# Reading a Charged Helix: A Nanobody on an Isomerase Surface

The target is N-(5'-phosphoribosyl)anthranilate isomerase from Rhodobacterales, an enzyme of tryptophan synthesis; the sequence used may be one domain of it. The binder is a nanobody, a single antibody domain that reaches its target mainly through three loops: CDR1, CDR2 and CDR3. Everything said here about structure or binding comes from computer models, not from measurements, so each effect is a prediction.

Target sequence: MCKAGGMKDMPLPISPDRWLGHLFASRAAASGGVVRRSTRDIERIVGRERFLAELDRRGFRAVENAGQIIVFCNRDAVRILR

Starting nanobody: EVQLVESGGGLVQAGGSLRLSCAASGFSVSTASTYWYRQAPGKEREWVAAITPNGDAIYADSVKGRFTISRDNSKNTVYLQMNSLKPEDTAVYYCNVRKFVGGWIRESYWGQGTQVTVSS

Residues are numbered sequentially along each chain, not by an antibody scheme.

The site poses a chemical problem: it is charged and greasy at once. Along the target's helices, acidic E43, E49 and D56 alternate with basic R48, R50 and R57, while I42, F51, L52 and A53 offer nonpolar surface between them. A binder must pair with the charges without setting like against like, and still cover the greasy patches. In the starting model, the binder's W104 spans much of the nonpolar surface, while S33, Y35, R98 and R106 address acidic residues.

## The CDR2 edge and its CDR3 neighbors

Problem: Position 52 of the binder lies in CDR2. What does a bulkier, nonpolar side chain do there, in the edit T52→I?

Solution: T52→I is predicted to boost binding, and it is carried forward into the running best. The old threonine touches the target's E49; the new isoleucine touches both E49 and R50. The likely reason is size: isoleucine offers more nonpolar surface to the carbon-rich parts of these long side chains.

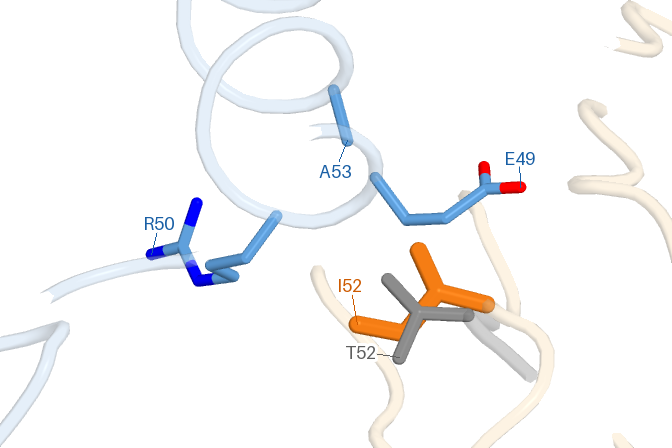
Close-up of T52→I beside target residues E49, R50 and A53, with the old side chain gray, the new one orange and the target blue. Throughout, dashed lines are the polar contacts of just the one model drawn; some don't hold up in repeat predictions, and the text doesn't count them.

Problem: CDR2 also holds I58, and CDR3 holds F100. Can an acid at one and a smaller greasy residue at the other suit the site, in the paired edits I58→E and F100→L?

Solution: With I58→E and F100→L together, the variant is predicted to bind much worse, and the running best stands. I58 had rested against the target's R50. E58 forms a salt bridge with R50 but also comes near the target's acidic D17 and E54, and that repulsion may cost more than the salt bridge earns. L100 keeps F100's contacts with R48 and E49 but gives up L52. The two edits cannot be judged separately.

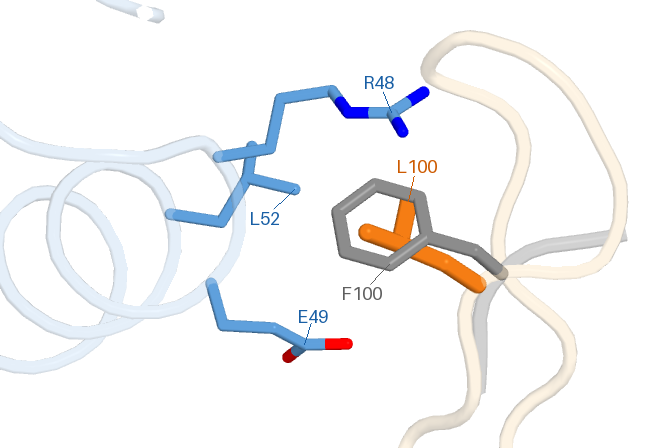
Close-up of F100→L beside target residues R48, E49 and L52.

Problem: How does the interface respond to a rigid residue in CDR2 and a small polar one in CDR3, with I58→P and G103→T?

Solution: I58→P plus G103→T is predicted to diminish binding, so neither edit is kept. At the edited positions little seems to change: P58 still touches the target's R50, and the backbone of T103 still hydrogen-bonds to R48, as that of G103 did. The difference appears next door, where the binder's W104 no longer reaches I42 or F51 and loses its hydrogen bond to E43. That weakened tryptophan contact probably explains the result, though not which edit causes it.

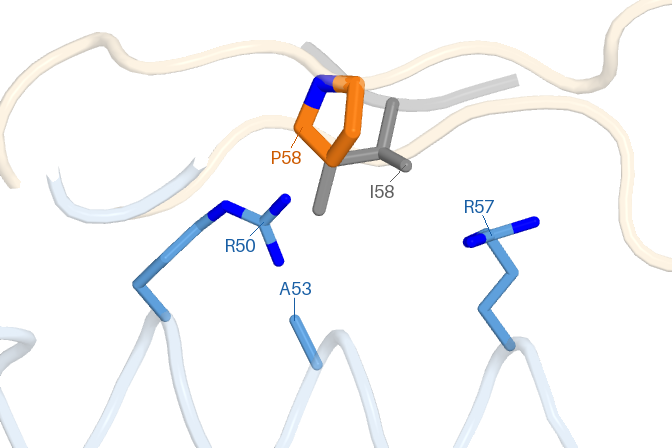
Close-up of I58→P beside target residues R50, A53 and R57.

Problem: Back at position 52, how much side chain is needed? The edit I52→A trims it to a single methyl group.

Solution: I52→A is predicted to bind much worse, and isoleucine stays. The running best has I52 against the target's E49 and R50; for the alanine variant the model settles on no reliable placement, so there are no new contacts to compare. Alanine is probably too small to cover the surface that isoleucine covers.

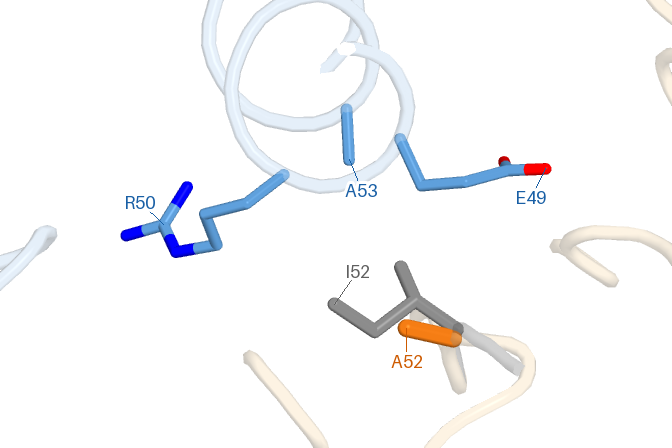
Close-up of I52→A beside target residues E49, R50 and A53, with the variant laid onto the earlier design's pose.

## CDR1 and CDR2 side by side

Problem: S33 in CDR1 has a hydroxyl group. What follows if it is removed while CDR2 takes a proline, in the edits S33→A and I58→P?

Solution: The pair S33→A and I58→P is predicted to diminish binding greatly, leaving the running best unchanged. Before the edits, S33 hydrogen-bonds to the target's E49 and I58 touches R50; afterward the modelled position is too uncertain to read. Alanine's side chain cannot hydrogen-bond, which may leave E49 short of a partner, but the proline could share the blame.

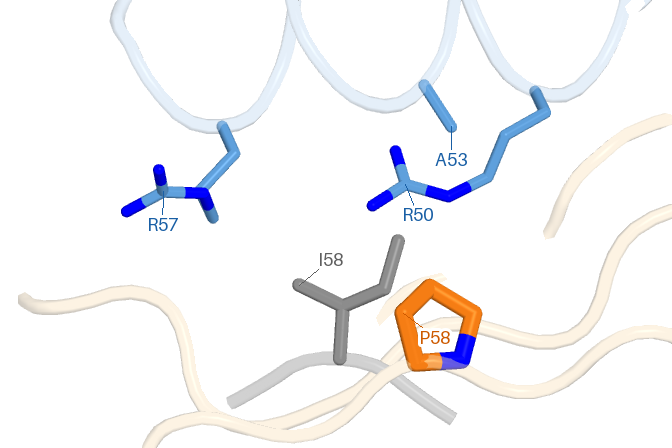
Close-up of I58→P beside target residues R50, A53 and R57.

Problem: Position 52 has tried polar, greasy and tiny side chains. What about an acidic one, I52→D?

Solution: I52→D is predicted to bind much worse and is set aside. Isoleucine's contacts with the target's E49 and R50 have no trustworthy counterpart in the new model. A negative charge could in principle appeal to R50, but it would also sit near the like-charged E49, and it gives up nonpolar surface, a plausible reason for the drop.

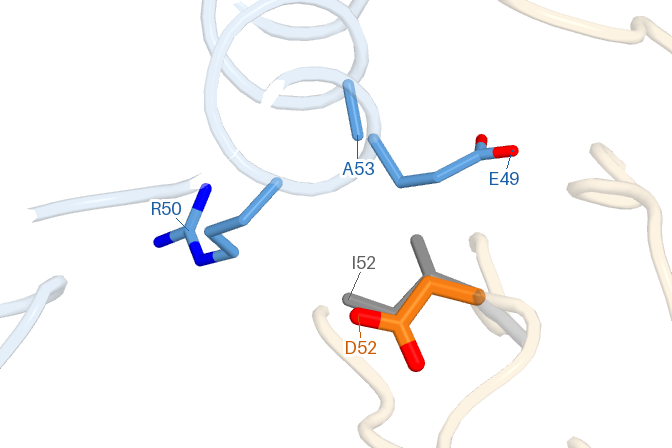
Close-up of I52→D beside target residues E49, R50 and A53, with the variant laid onto the earlier design's pose.

## The CDR3 tryptophan and the CDR1 tyrosine

Problem: CDR3 presents both a basic residue and a large aromatic one. What if the first becomes small and polar and the second becomes basic, with R98→S and W104→R?

Solution: R98→S with W104→R is predicted to bind far worse, and both edits are dropped. They replace R98, which forms a salt bridge with the target's D56, and W104, which covers T39, I42, E43, R48, F51, L52 and I69 and hydrogen-bonds to E43. The new model gives no dependable pose. Losing the broad aromatic surface is a likely cause, but the lost salt bridge cannot be ruled out.

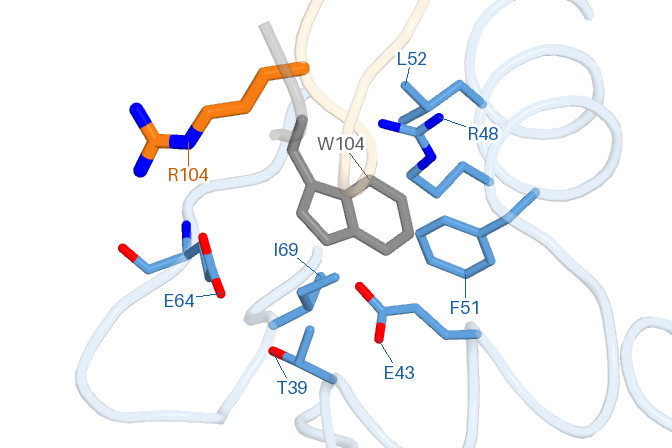
Close-up of W104→R beside target residues T39, E43, R48, F51, L52, E64 and I69, with the variant laid onto the earlier design's pose.

Problem: Y35 in CDR1 is both aromatic and polar. Which feature matters? The edit Y35→F keeps the ring and removes the hydroxyl.

Solution: Y35→F is predicted to diminish binding sharply, and tyrosine remains. Y35 touches the target's A53 and D56 and hydrogen-bonds to D56; no confident arrangement replaces this. Since only the hydroxyl differs, the missing hydrogen bond to D56 is the natural suspect.

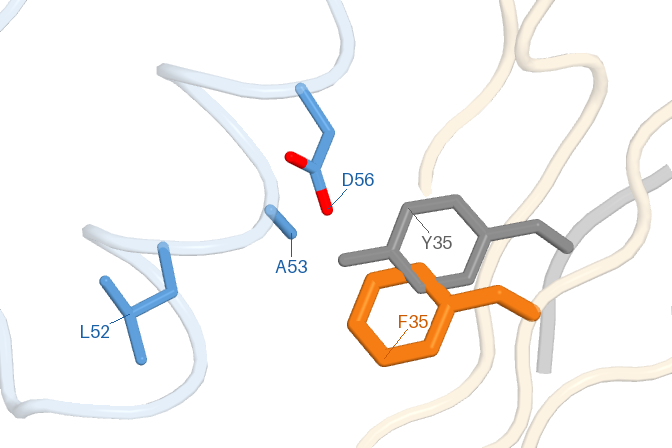
Close-up of Y35→F beside target residues L52, A53 and D56.

Problem: Could more aromatic bulk help, one tyrosine in CDR1 and one in CDR2, through A32→Y and I58→Y?

Solution: A32→Y and I58→Y together are predicted to bind much worse, so the running best is kept. A32 makes only slight contact with the target's E49, and Y32 finds no lasting contact at all. Y58 still touches R50, as I58 did. These contacts do not explain so large a drop.

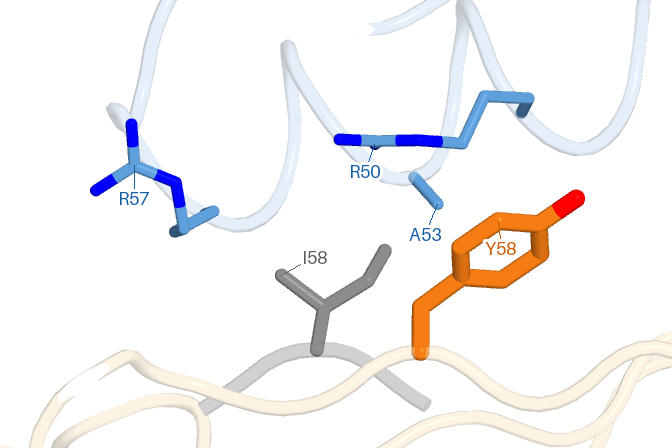
Close-up of I58→Y beside target residues R50, A53 and R57.

Problem: What if two polar CDR1 positions lose their polar groups at once, with S33→V and Y35→G?

Solution: S33→V plus Y35→G is predicted to bind far worse, and neither edit survives. S33 had hydrogen-bonded to the target's E49, and Y35 to D56; the variant has no reliable pose. Neither valine nor glycine has a side chain that can hydrogen-bond, so both acids probably lose a partner, though the two losses cannot be weighed separately.

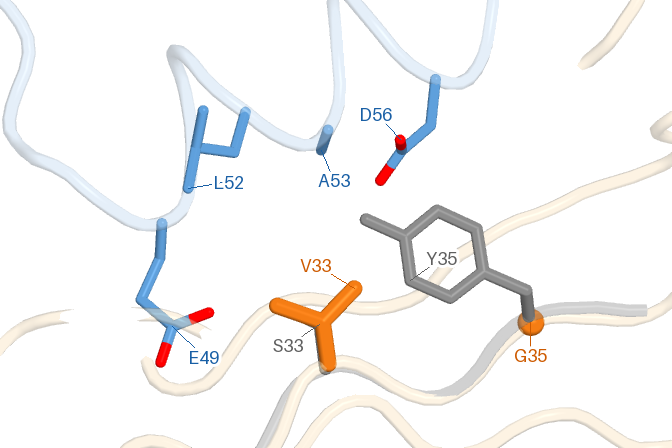
Close-up of Y35→G and S33→V beside target residues E49, L52, A53 and D56, with the variant laid onto the earlier design's pose.

Problem: Is one basic residue as good as another in CDR3? R98→K tests this, alongside a slight enlargement in CDR1, S28→T.

Solution: S28→T with R98→K is predicted to diminish binding greatly; arginine and serine both stay. Position 28 has no steady target contact before or after. K98 still touches the target's D56 but no longer forms R98's salt bridge. Nearby, F100 loses R48 and E49, and G103 loses its backbone hydrogen bond to R48. Because lysine keeps the positive charge, the contacts only partly account for the size of the drop.

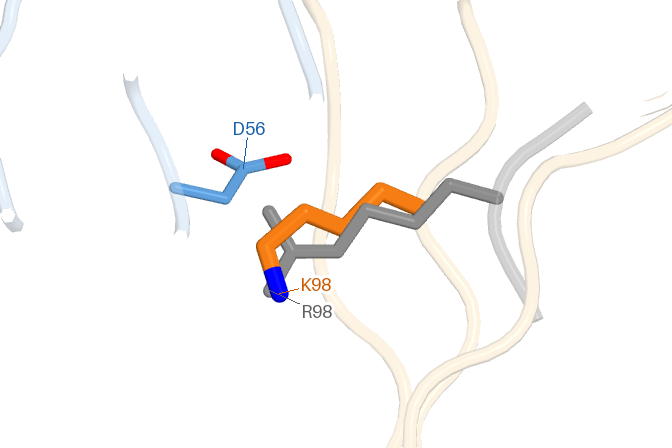
Close-up of R98→K beside target residue D56.

## CDR2 and CDR3 together

Problem: What if CDR2 keeps its greasy character in a new shape while CDR3 trades an aromatic ring for a small polar group, with I58→L and F100→N?

Solution: I58→L and F100→N together are predicted to boost binding, and both enter the running best. L58 touches the target's R50 and also A53, where I58 had only R50. N100 gives up F100's contacts with R48 and L52 and merely grazes E49. Meanwhile the binder's R106 shifts its salt bridge from D56 to E49. Leucine's added nonpolar contact may help, but the edits were not separated.

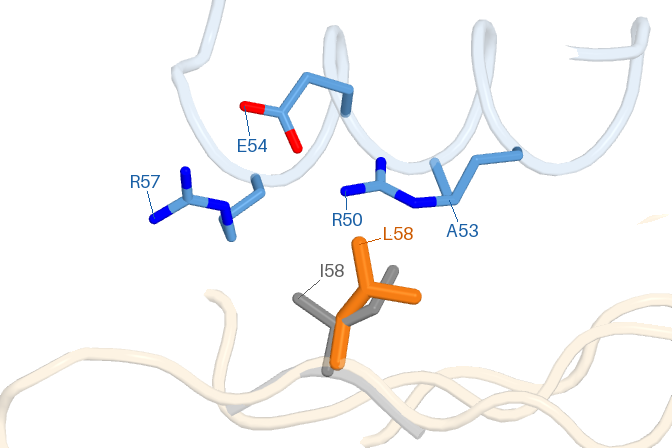
Close-up of I58→L beside target residues R50, A53, E54 and R57.

Problem: How does the site take an acid in CDR2 and a minimal side chain at the CDR3 tryptophan, with L58→D and W104→A?

Solution: L58→D plus W104→A is predicted to bind much worse, and the running best is unchanged. L58's contacts with the target's R50 and A53, and W104's wide footprint from T39 to I69, have no confident replacement. Both edits shrink nonpolar surface, which probably hurts, in unknown proportions.

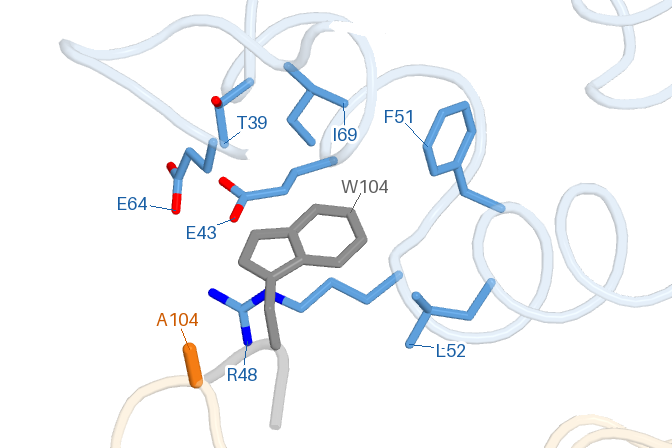
Close-up of W104→A beside target residues T39, E43, R48, F51, L52, E64 and I69, with the variant laid onto the earlier design's pose.

Problem: Could polar chemistry serve at the tip of CDR3, with G103→Q and W104→D?

Solution: G103→Q and W104→D are predicted to diminish binding severely, and both are discarded. G103 had only a light contact with the target's R48, whereas W104 held its broad patch and its hydrogen bond to E43. No dependable pose follows. Aspartate is small and negative, a poor match for greasy surface next to acidic E43, though glutamine's part is unknown.

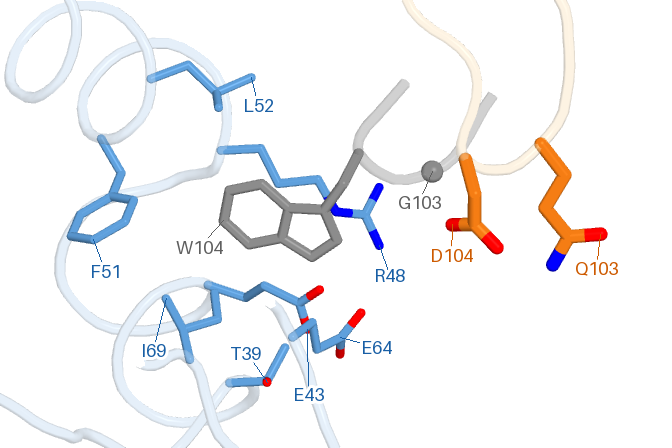
Close-up of W104→D and G103→Q beside target residues T39, E43, R48, F51, L52, E64 and I69, with the variant laid onto the earlier design's pose.

## Around D56 and R48

Problem: Two binder residues, one in CDR1 and one in CDR3, face the target's D56. Can small, neutral, polar side chains take over from both, with Y35→N and R98→N?

Solution: Y35→N with R98→N is predicted to bind better, and the pair joins the running best. N35 keeps the hydrogen bond to D56 that Y35 made, while giving up contact with A53. N98 only brushes D56, where R98 had a salt bridge. Perhaps one neutral polar partner is enough for this acid, but the pair does not show what each asparagine contributes.

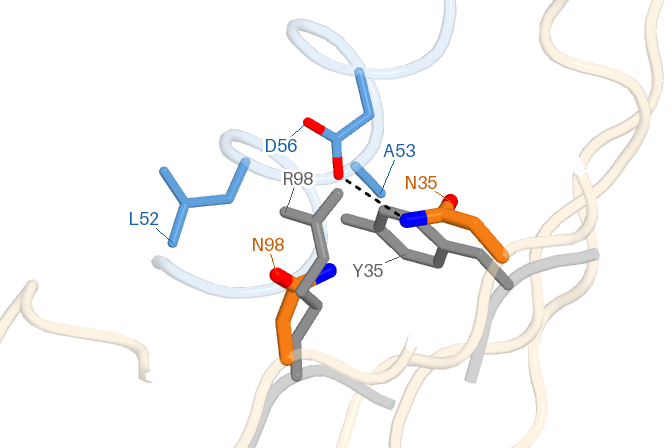
Close-up of Y35→N and R98→N beside target residues L52, A53 and D56.

Problem: G103 has no side chain to offer. Does a long basic one, G103→K, find a use between the target's acids and arginines?

Solution: G103→K is predicted to bind worse, so glycine stays, even though the contacts look richer. K103 forms a salt bridge with the target's E43, and it meets R48 through both a backbone hydrogen bond and side-chain contact. The binder's E44 gains a salt bridge with the target's R75. Against this, W104 loses I42, and R106 moves its salt bridge from E49 back to D56. Crowding a positive lysine against R48 may be part of the cost.

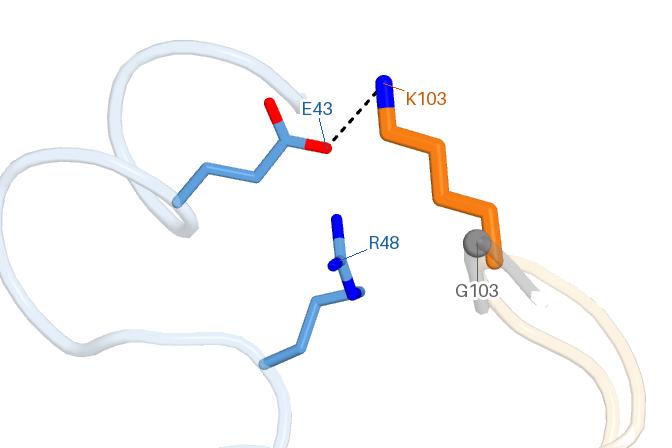
Close-up of G103→K beside target residues E43 and R48.

Problem: Finally for CDR3, what do a small polar residue and a swapped basic one do, with W104→T and R106→K?

Solution: W104→T and R106→K together are predicted to bind far worse, and neither is kept. T104 holds no steady contact where W104 had covered seven target residues. K106 loses R106's salt bridge with E49 and its contact with L52, and sits near the like-charged R61 of the target. The binder's W47 also loses D56. The lost aromatic surface is a likely contributor, alongside the lost salt bridge.

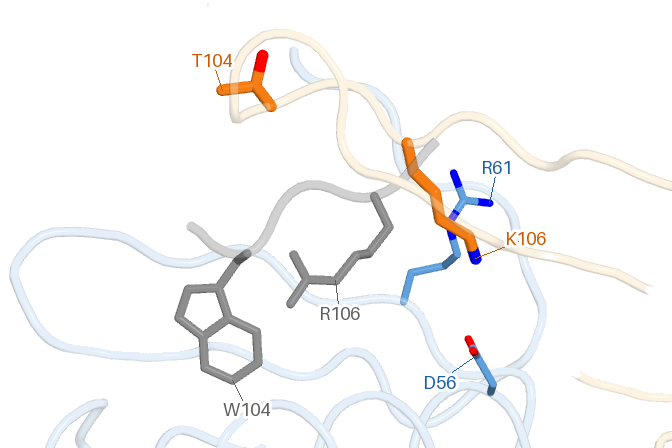
Close-up of W104→T and R106→K beside target residues D56 and R61, with the old binder laid onto the new pose.

## The assembled interface

The overall best is the variant that brought in Y35→N and R98→N, on top of T52→I, I58→L and F100→N. It is predicted to bind far better than the starting design, and its modelled interface is confident.

Final nanobody: EVQLVESGGGLVQAGGSLRLSCAASGFSVSTASTNWYRQAPGKEREWVAAIIPNGDALYADSVKGRFTISRDNSKNTVYLQMNSLKPEDTAVYYCNVNKNVGGWIRESYWGQGTQVTVSS

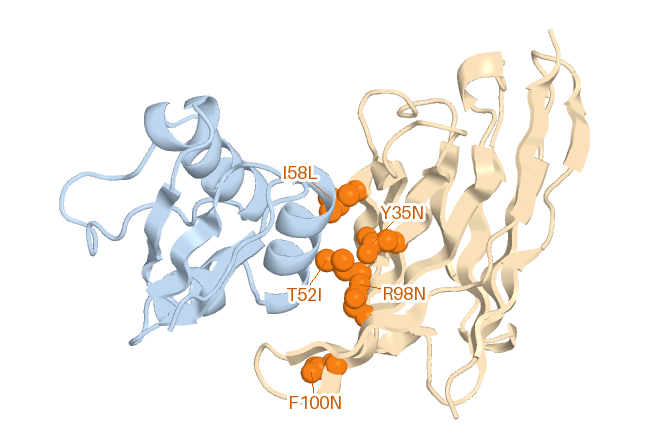
The whole final complex, with the target pale blue, the binder pale orange, and the side chains that differ from the start shown as orange spheres.

## What this target wants from a binder

The predictions favor a large aromatic at binder position 104, over the target's nonpolar patch and E43. Arginine, alanine, aspartate and threonine all fare far worse there, though always alongside another edit.

Position 52 gives the cleanest lesson, since each edit there was made alone: isoleucine is favored over threonine, and alanine and aspartate are strongly disfavored. Position 58 also seems to want a flexible greasy residue, with leucine in the best design; acids, proline and tyrosine appear only in losing pairs.

For the target's D56, position 35 should keep a side chain that can hydrogen-bond: phenylalanine alone fails, while asparagine succeeds in a pair. Serine at 33 probably does similar work for E49. Arginine at 98 is not essential, since asparagine there is part of the best design. Arginine at 106 looks worth keeping for its salt bridge with E49, though its only test came with the loss of W104.

What to avoid is a charge placed near its own kind, as with acids beside E49 or E54, or a lysine against R48. One such strain remains in the best model, where the binder's K64 lies near the target's R57. Above all, a new salt bridge is no guarantee: E58 and K103 each gain one, and both variants are predicted to bind worse.